Biochemist: A tryptophan stands out on a strand of this site, near a phenylalanine and several glutamates. The target is an FeS-binding protein from an Omnitrophica bacterium, possibly just one domain of it.

Target sequence: MQEIKIELFIPGEFKDEPIICDMIKNFKVSMKIVEASFSTESGWAYLILSGEDDEINRVFDFLRKKGINVEVREK

Starting nanobody: QVQLVESGGGLVQPRGSLRLSCAASGFTSDIFFVSWYRQAPGKEREMVSTILMRSGSTNYSDSVKGRFTISRDNAKNTVYLHMNSLKPEDTAVYYCNARERGRDPWGQGTQVTVSS

Predicted structure:
């Protein structure tokens, strides 16, 4: 079980896809939203993910496969 | 009054370079990210590049990757798009867009023309 702080940028091509919901629904992780801002042009989120290392890696693979960049942050 | 003002567009030769600027004013909260978009005549507007203002992380469309560089100067509240190896296909009006808490302002656009 770990907590990891991440920053996401979601391009507008994904406006009709439930990216954030799928991260929660399809993986055994919990999420705290520190800050977020979304529109039809793009989305941004600063999140804290909690879960087992393997599950968090599966979330990163899910995002990476879609071409969504994930930045791991300190602090 | 929140404003974004683009500058630096112009006419340039193929393989030439330009630096676009997006100057932000009137913001009272942190800007989360700034994006450059472009729109050529008869085409839909497309994202070119984005910079996350807190981390400095960047994103580029495939069509410009390796040729364009987005950067920031937080002291001047300005974001730059350094465009190198320009092609006629890069001809478009370039717009900057910022995301802040509760707002999503756009600039007026600056024309970039790459003549063959």
């Amino acid at each position: 079980m770990q907590e990891i702080k991440i920053e996401l940028f979601i391009p507008g091509e994904f406006k009709d896809e439930p990216i954030i919901c799928d991260m929660i629904k399809n993986f055994k992780v919990s999420m705290k939203i520190v800050e977020a801002s979304f529109s039809t042009e793009s989305g941004w989120a600063y999140l804290i993910l909690s879960g087992e290392d393997d599950e968090i890696n599966r979330v990163f693979d899910f995002l990476r496969k879609k071409g969504i960049n994930v930045e791991v942050r300190e602090k | 009054q929140v404003q974004l003002v683009e500058s630096g567009g112009g006419l340039v030769q193929p393989r030439g370079s330009l630096r676009l600027s997006c100057a932000a004013s009137g913001f009272t909260s942190d800007i989360f990210f700034v994006s450059w978009y472009r729109q050529a005549p008869g085409k839909e507007r497309e994202m070119v590049s984005t910079i996350l203002m807190r981390s400095g992380s960047t994103n580029y469309s495939d069509s410009v990757k390796g040729r364009f560089t987005i950067s920031r100067d937080n002291a001047k509240n300005t974001v730059y798009l350094h465009m190198n190896s320009l092609k006629p296909e890069d001809t478009a009006v370039y717009y900057c867009n910022a995301r802040e808490r509760g707002r999503d302002p756009w600039g007026q656009g600056t024309q970039v023309t790459v003549s063959s």

Structural biologist: Numbering sequentially along each chain, those aromatics are target W44 and F9. Every structure and binding outcome here is computed rather than measured.

Biochemist: Is the binder with F32W, S35T and R101P better, worse or the same as the start?

Structural biologist: About the same, by prediction, so the start remains the running best. In CDR1, W32 keeps the packing on target E35, S37 and W44 and adds a hydrogen bond to E35. In CDR3, P101 loses the salt bridge to that glutamate, while binder T35 makes no steady contact. Gain and loss may cancel.

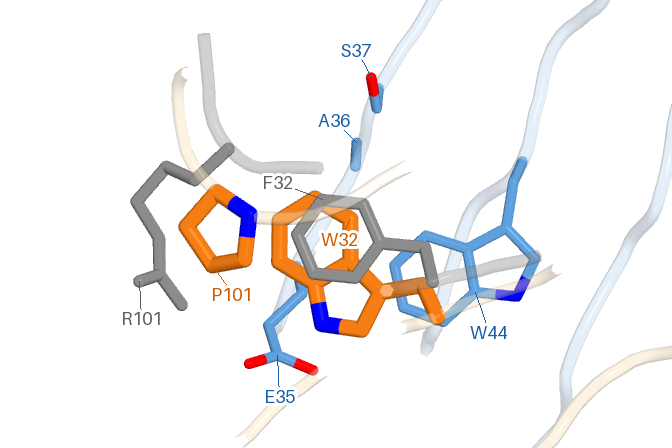
F32W and R101P near target E35, S37 and W44, with old side chains gray, new ones orange and target residues blue. These views use one predicted model apiece and draw its polar contacts as dashes; the text goes by what most predictions agree on, which may be fewer bonds.

Biochemist: Should I worry that L52Y, S55K and R99K might wreck binding?

Structural biologist: No, predicted binding improves, and all three carry forward. The pose shifts. In CDR2, Y52 lies against target F9 and N69, where leucine touched E7, F9 and W44. K55 trades a hydrogen bond to target E7 for packing on E71. K99 makes fewer hydrogen bonds than arginine, but holds target S37 and rests against G43 and W44. No single edit can take the credit.

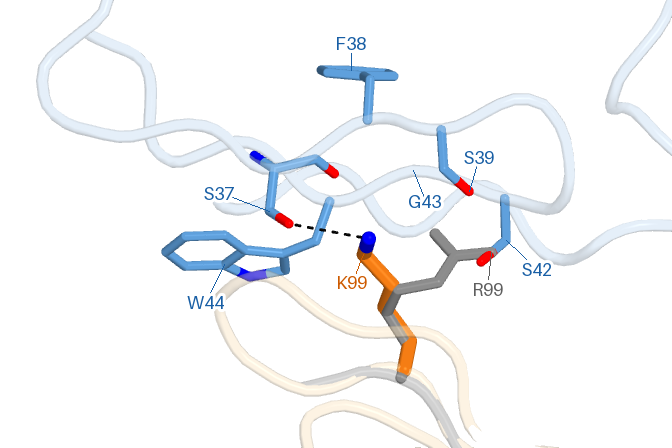
R99K near target S37, G43 and W44, with the old binder laid onto the new pose.

Biochemist: Where does F33I stand relative to the running best?

Structural biologist: Far behind in the predictions, with no reliable pose. The CDR1 ring covers target F9, I10, P11 and S42, and a smaller, branched side chain may not fill that space in this arrangement.

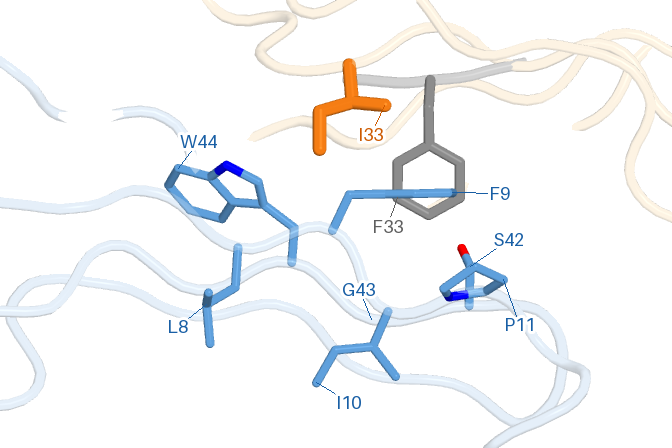
F33I near target F9, I10, P11 and S42.

Biochemist: Would you keep or drop T58I with D104E?

Structural biologist: Keep both; modelled binding improves. Binder position 58 makes no steady contact either way. In CDR3, E104 retains the hydrogen bond to target S39 but loses aspartate's contacts with S42 and E41. Framework Y37 gains a hydrogen bond to the target's E13 backbone. These contacts don't clearly explain the gain.

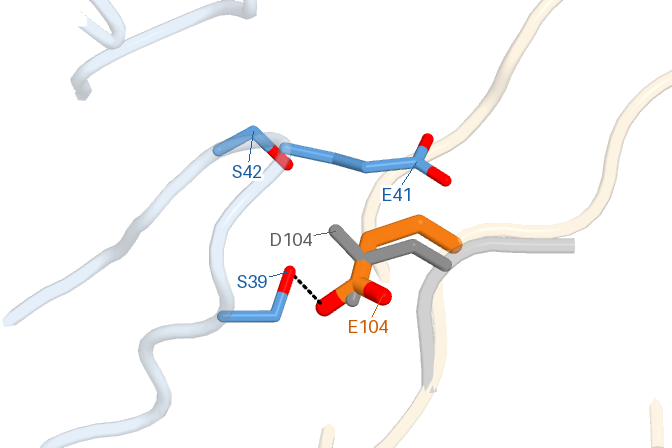
D104E near target S39, E41 and S42.

Biochemist: Would S57G hurt how this binder sticks?

Structural biologist: Yes, it's predicted to hurt badly. The serine only grazes target N69 and E71, and glycine makes no steady contact. Binder Y37 also loses its hydrogen bonds to the target's G12 and E13 backbone. Perhaps a looser CDR2 unsettles the wider interface.

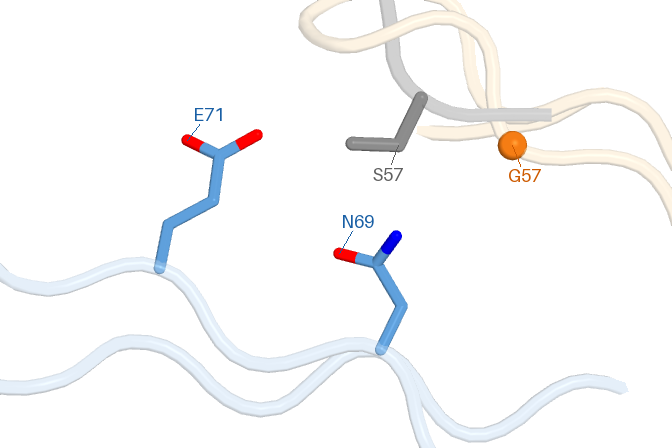
S57G near target N69 and E71.

Biochemist: What consequence do F33I, K55R and R101Y have?

Structural biologist: Predicted binding becomes much weaker, and no pose is dependable. The edits alter K55, which contacts target E71 and V72, and remove the arginine that pairs with target E35. F33I already does poorly alone, so the other two can't be judged.

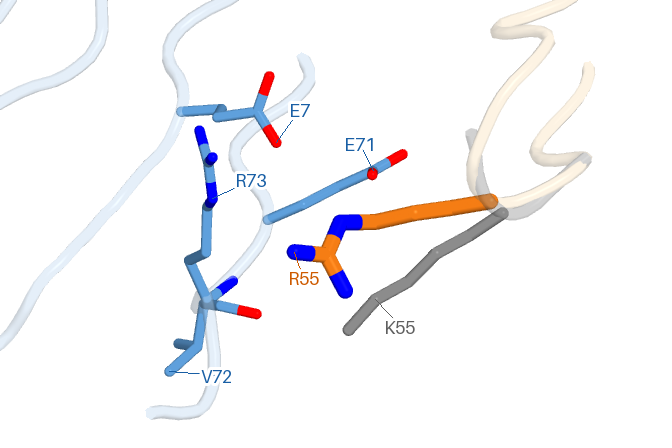
K55R near target E71, V72 and R73, laid onto the earlier design's pose.

Biochemist: Is the design with F32Y, K55G and S57I better, worse or the same?

Structural biologist: Much worse, as modelled, with no trustworthy pose. A hydroxyl joins the ring that touches target F9 and W44, the lysine against target E71 disappears, and a branched group replaces the neighbouring small serine. Any could be responsible.

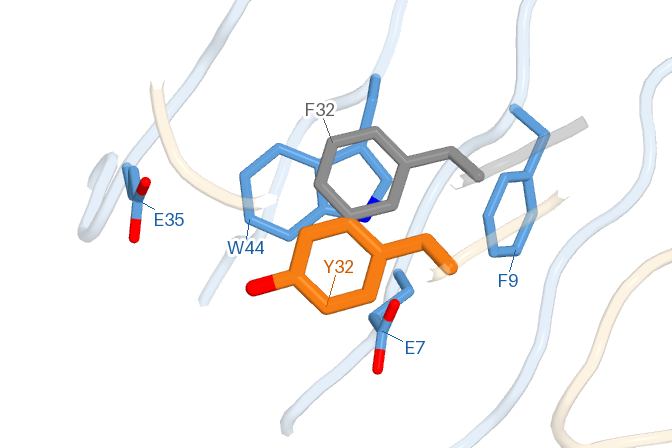
F32Y near target F9, E35 and W44.

Biochemist: I'm worried about F33K. Should I be?

Structural biologist: Yes, binding is predicted to worsen sharply, and the pose becomes uncertain. Lysine probably brings an unpartnered charge to the largely nonpolar patch at target F9, I10 and P11.

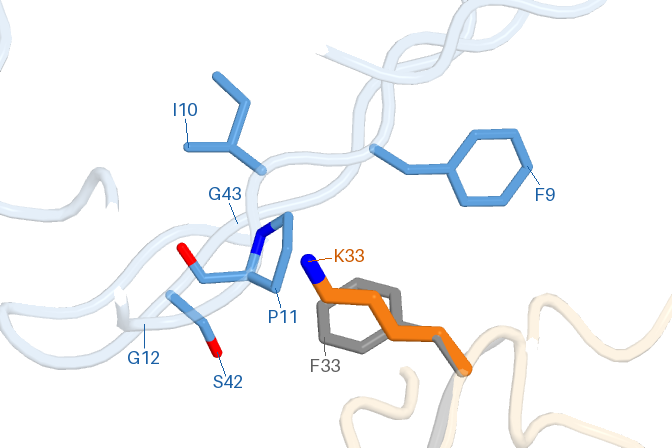
F33K near target F9, I10 and P11, laid onto the earlier design's pose.

Biochemist: Where does the combination of F33I, T50S and R103G stand?

Structural biologist: Ahead in the predictions, becoming the running best. The pose shifts, and I33 now sits against target F9 and W44. S50 meets F9, whereas threonine brushed target P11 and E13; binder position 103 has no steady contact before or after. Binder M47 reaches target P11, and Y52 adds E7 and L8. Since F33I alone does poorly, one or both companions presumably allow a fit that suits isoleucine.

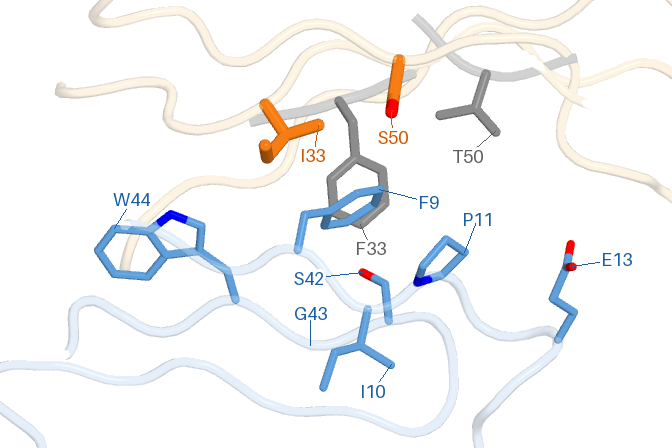
F33I and T50S near target F9, P11 and W44.

Biochemist: Keep or drop K99T?

Structural biologist: Drop it; predicted binding suffers greatly, with no convincing pose. Lysine hydrogen-bonds to target S37, including its backbone, and lays its long chain against G43 and W44. Threonine is probably too short to do both.

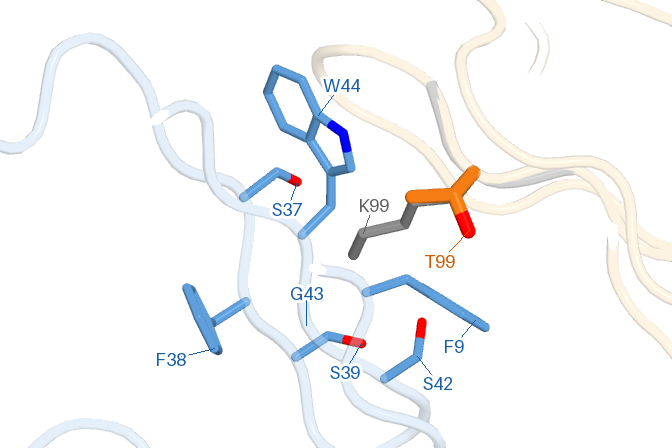
K99T near target S37, G43 and W44, laid onto the earlier design's pose.

Biochemist: Would R54Q, K55R and S57V hurt?

Structural biologist: Yes, severely, by prediction, leaving the pose unresolved. Glutamine can't keep R54's salt bridge to target E7, though it removes a like charge near target R73. Valine lacks the hydroxyl S57 now offers target E71, and arginine enlarges the side chain against E71 and R73. Their effects can't be separated.

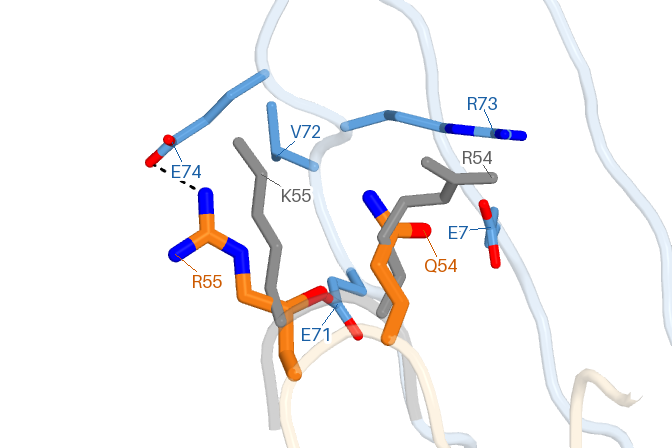
K55R and R54Q near target E7, E71 and R73.

Biochemist: What does F32S do to binding?

Structural biologist: It becomes far weaker in the model. Serine still touches target W44, but presumably covers much less of it than a ring does. Binder R101 and W106 also lose hydrogen bonds to target S37 and E41, despite new ones elsewhere.

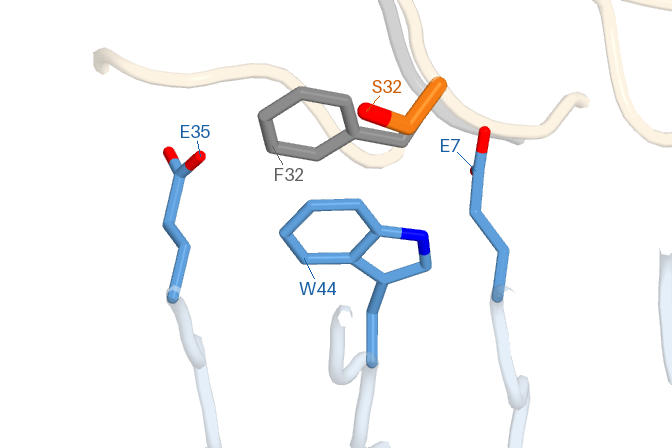
F32S near target E7, E35 and W44.

Biochemist: Is F32W with Y52R better, worse or the same?

Structural biologist: Predicted to be far worse, without a credible pose. Y52 nestles among target E7, L8, F9, N69, V70 and E71, hydrogen-bonding to the F9 and N69 backbone. Flexible arginine may be unable to copy that fit. W32 is tolerated in an earlier design, so I suspect Y52R, though it isn't isolated.

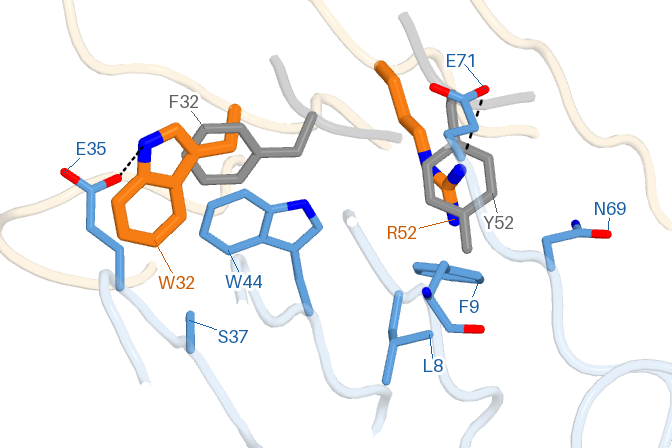
Y52R and F32W near target F9, W44, N69 and E71.

Biochemist: Should I worry about I33F, K55S and I58T?

Structural biologist: Yes, computed binding falls steeply. All three restore starting residues. F33 touches target F9 but loses W44. S55 keeps only the packing on target E71, giving up its backbone hydrogen bond and the R73 contacts. T58 loses a backbone hydrogen bond to target N69. The old residues apparently don't suit the shifted pose as a group.

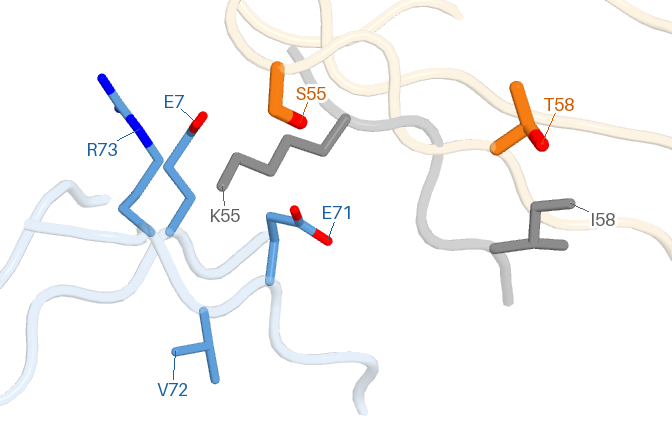
K55S and I58T, with target E7, E71, V72 and R73.

Biochemist: Where does G102F stand against the running best?

Structural biologist: Ahead in predicted binding, so it carries forward. Glycine has no steady contact, the new ring merely skims target S37, and binder S50 loses target F9. The contacts don't explain it; replacing glycine may stiffen CDR3.

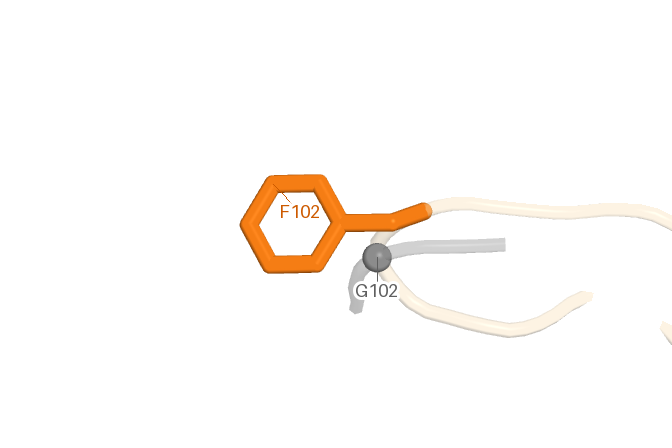
G102F, with no target residue close enough to be drawn.

Biochemist: Would you keep F32D, I33P and E104V?

Structural biologist: Drop them; modelled binding suffers heavily, and no clear pose emerges. Aspartate puts a charge against target W44, proline may distort CDR1 beside target F9, and valine can't make E104's hydrogen bond to target S39. The blame can't be assigned.

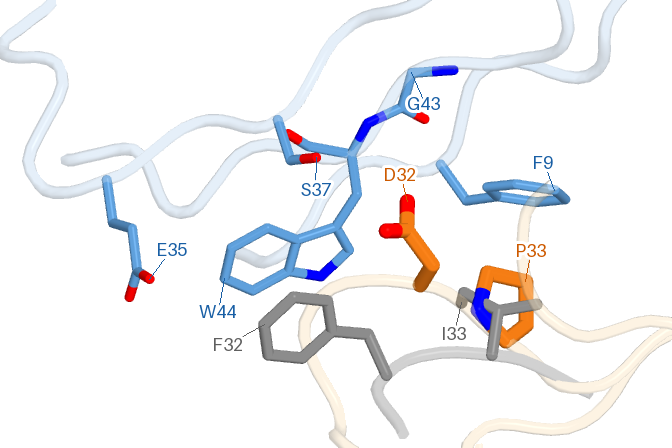
F32D and I33P near target F9, E35 and W44, laid onto the earlier design's pose.

Biochemist: Would F32E hurt?

Structural biologist: Yes, the predicted loss is large, with no reliable pose. As with serine, the ring against target W44 is gone, and nearby target E7 and E35 may also repel the new acid.

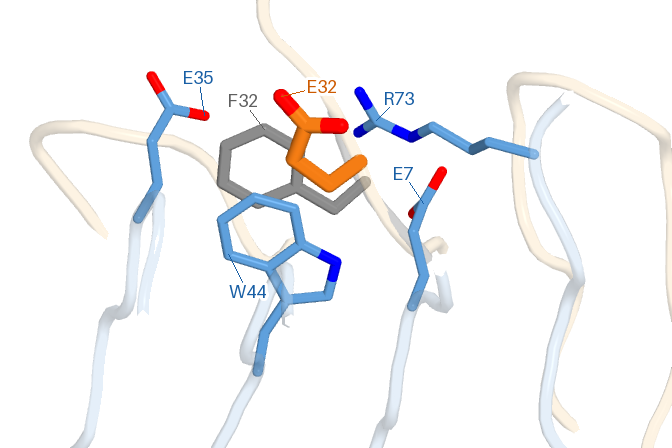
F32E near target E7, E35 and W44.

Biochemist: What follows from S35D with Y52E?

Structural biologist: Much weaker predicted binding and an uncertain pose. Binder S35 lies just at the edge of target F9, where a charge could be costly. Glutamate replaces the well-packed tyrosine between acidic target E7 and E71. Either could account for it.

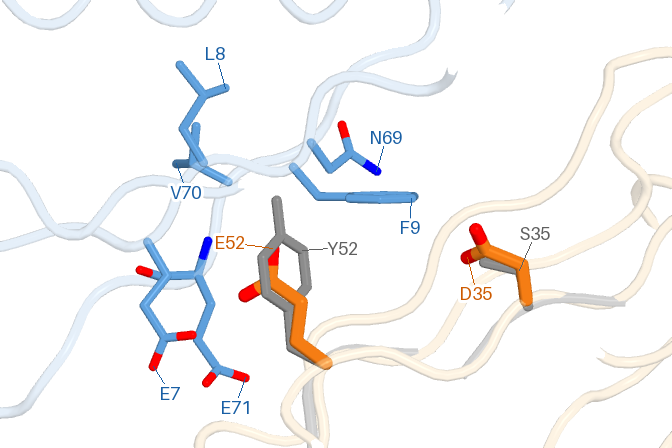
Y52E and S35D near target E7, F9 and E71, laid onto the earlier design's pose.

Biochemist: Is E104Y better, worse or the same?

Structural biologist: Far worse, by prediction, with no dependable pose. Glutamate hydrogen-bonds to target S39 despite the like charge of target E41. Tyrosine removes that repulsion, but may be too bulky to preserve the bond.

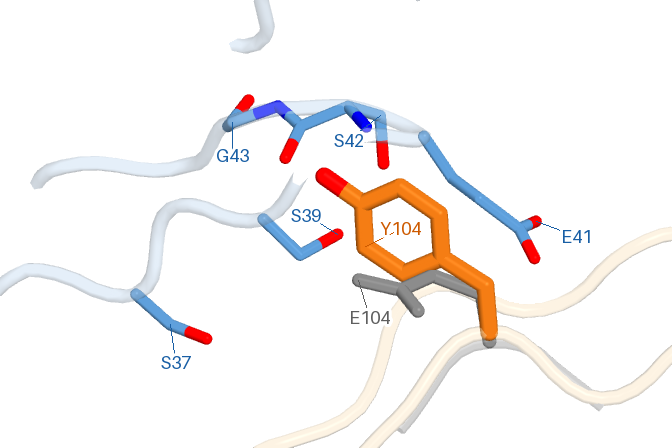
E104Y near target S39, E41 and S42, laid onto the earlier design's pose.

Biochemist: Which design is best overall?

Structural biologist: The one carrying F33I, T50S, L52Y, S55K, T58I, R99K, G102F, R103G and D104E. It has a confidently modelled interface and is predicted to bind far better than the start.

Its sequence: QVQLVESGGGLVQPRGSLRLSCAASGFTSDIFIVSWYRQAPGKEREMVSSIYMRKGSINYSDSVKGRFTISRDNAKNTVYLHMNSLKPEDTAVYYCNAKERFGEPWGQGTQVTVSS

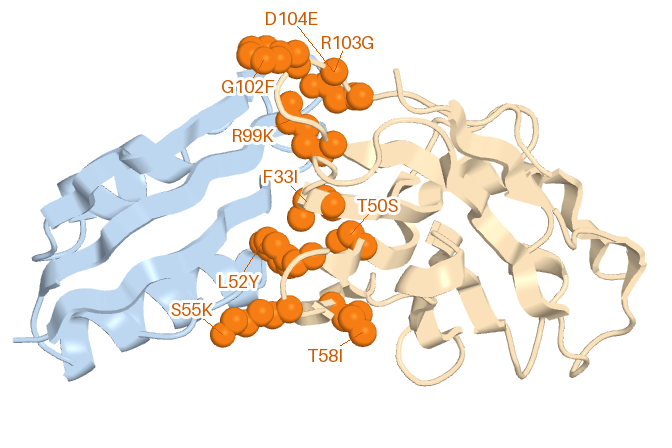
The whole final complex, with the target pale blue, the binder pale orange and side chains that differ from the start as orange spheres.

Biochemist: So what does this target want from a binder?

Structural biologist: The predictions favor nonpolar cover for target F9 and W44: an aromatic ring at binder position 32, and isoleucine at 33 when accompanied by S50 and G103. In CDR2, they favor tyrosine at 52 and a small serine at 57, with the backbone hydrogen-bonded to target N69 and E71 and K55 resting against E71. Binder R54 and R101 pair with target E7 and E35, though neither is tested alone. In CDR3, they favor a long lysine at 99 reaching target S37, phenylalanine over glycine at 102, and glutamate at 104 meeting target S39.

They argue against charges at binder positions 32 and 33, serine at 32, glycine at 57, a short side chain at 99 and tyrosine at 104. Designs with a charge at 52 also fare poorly, though always alongside another edit.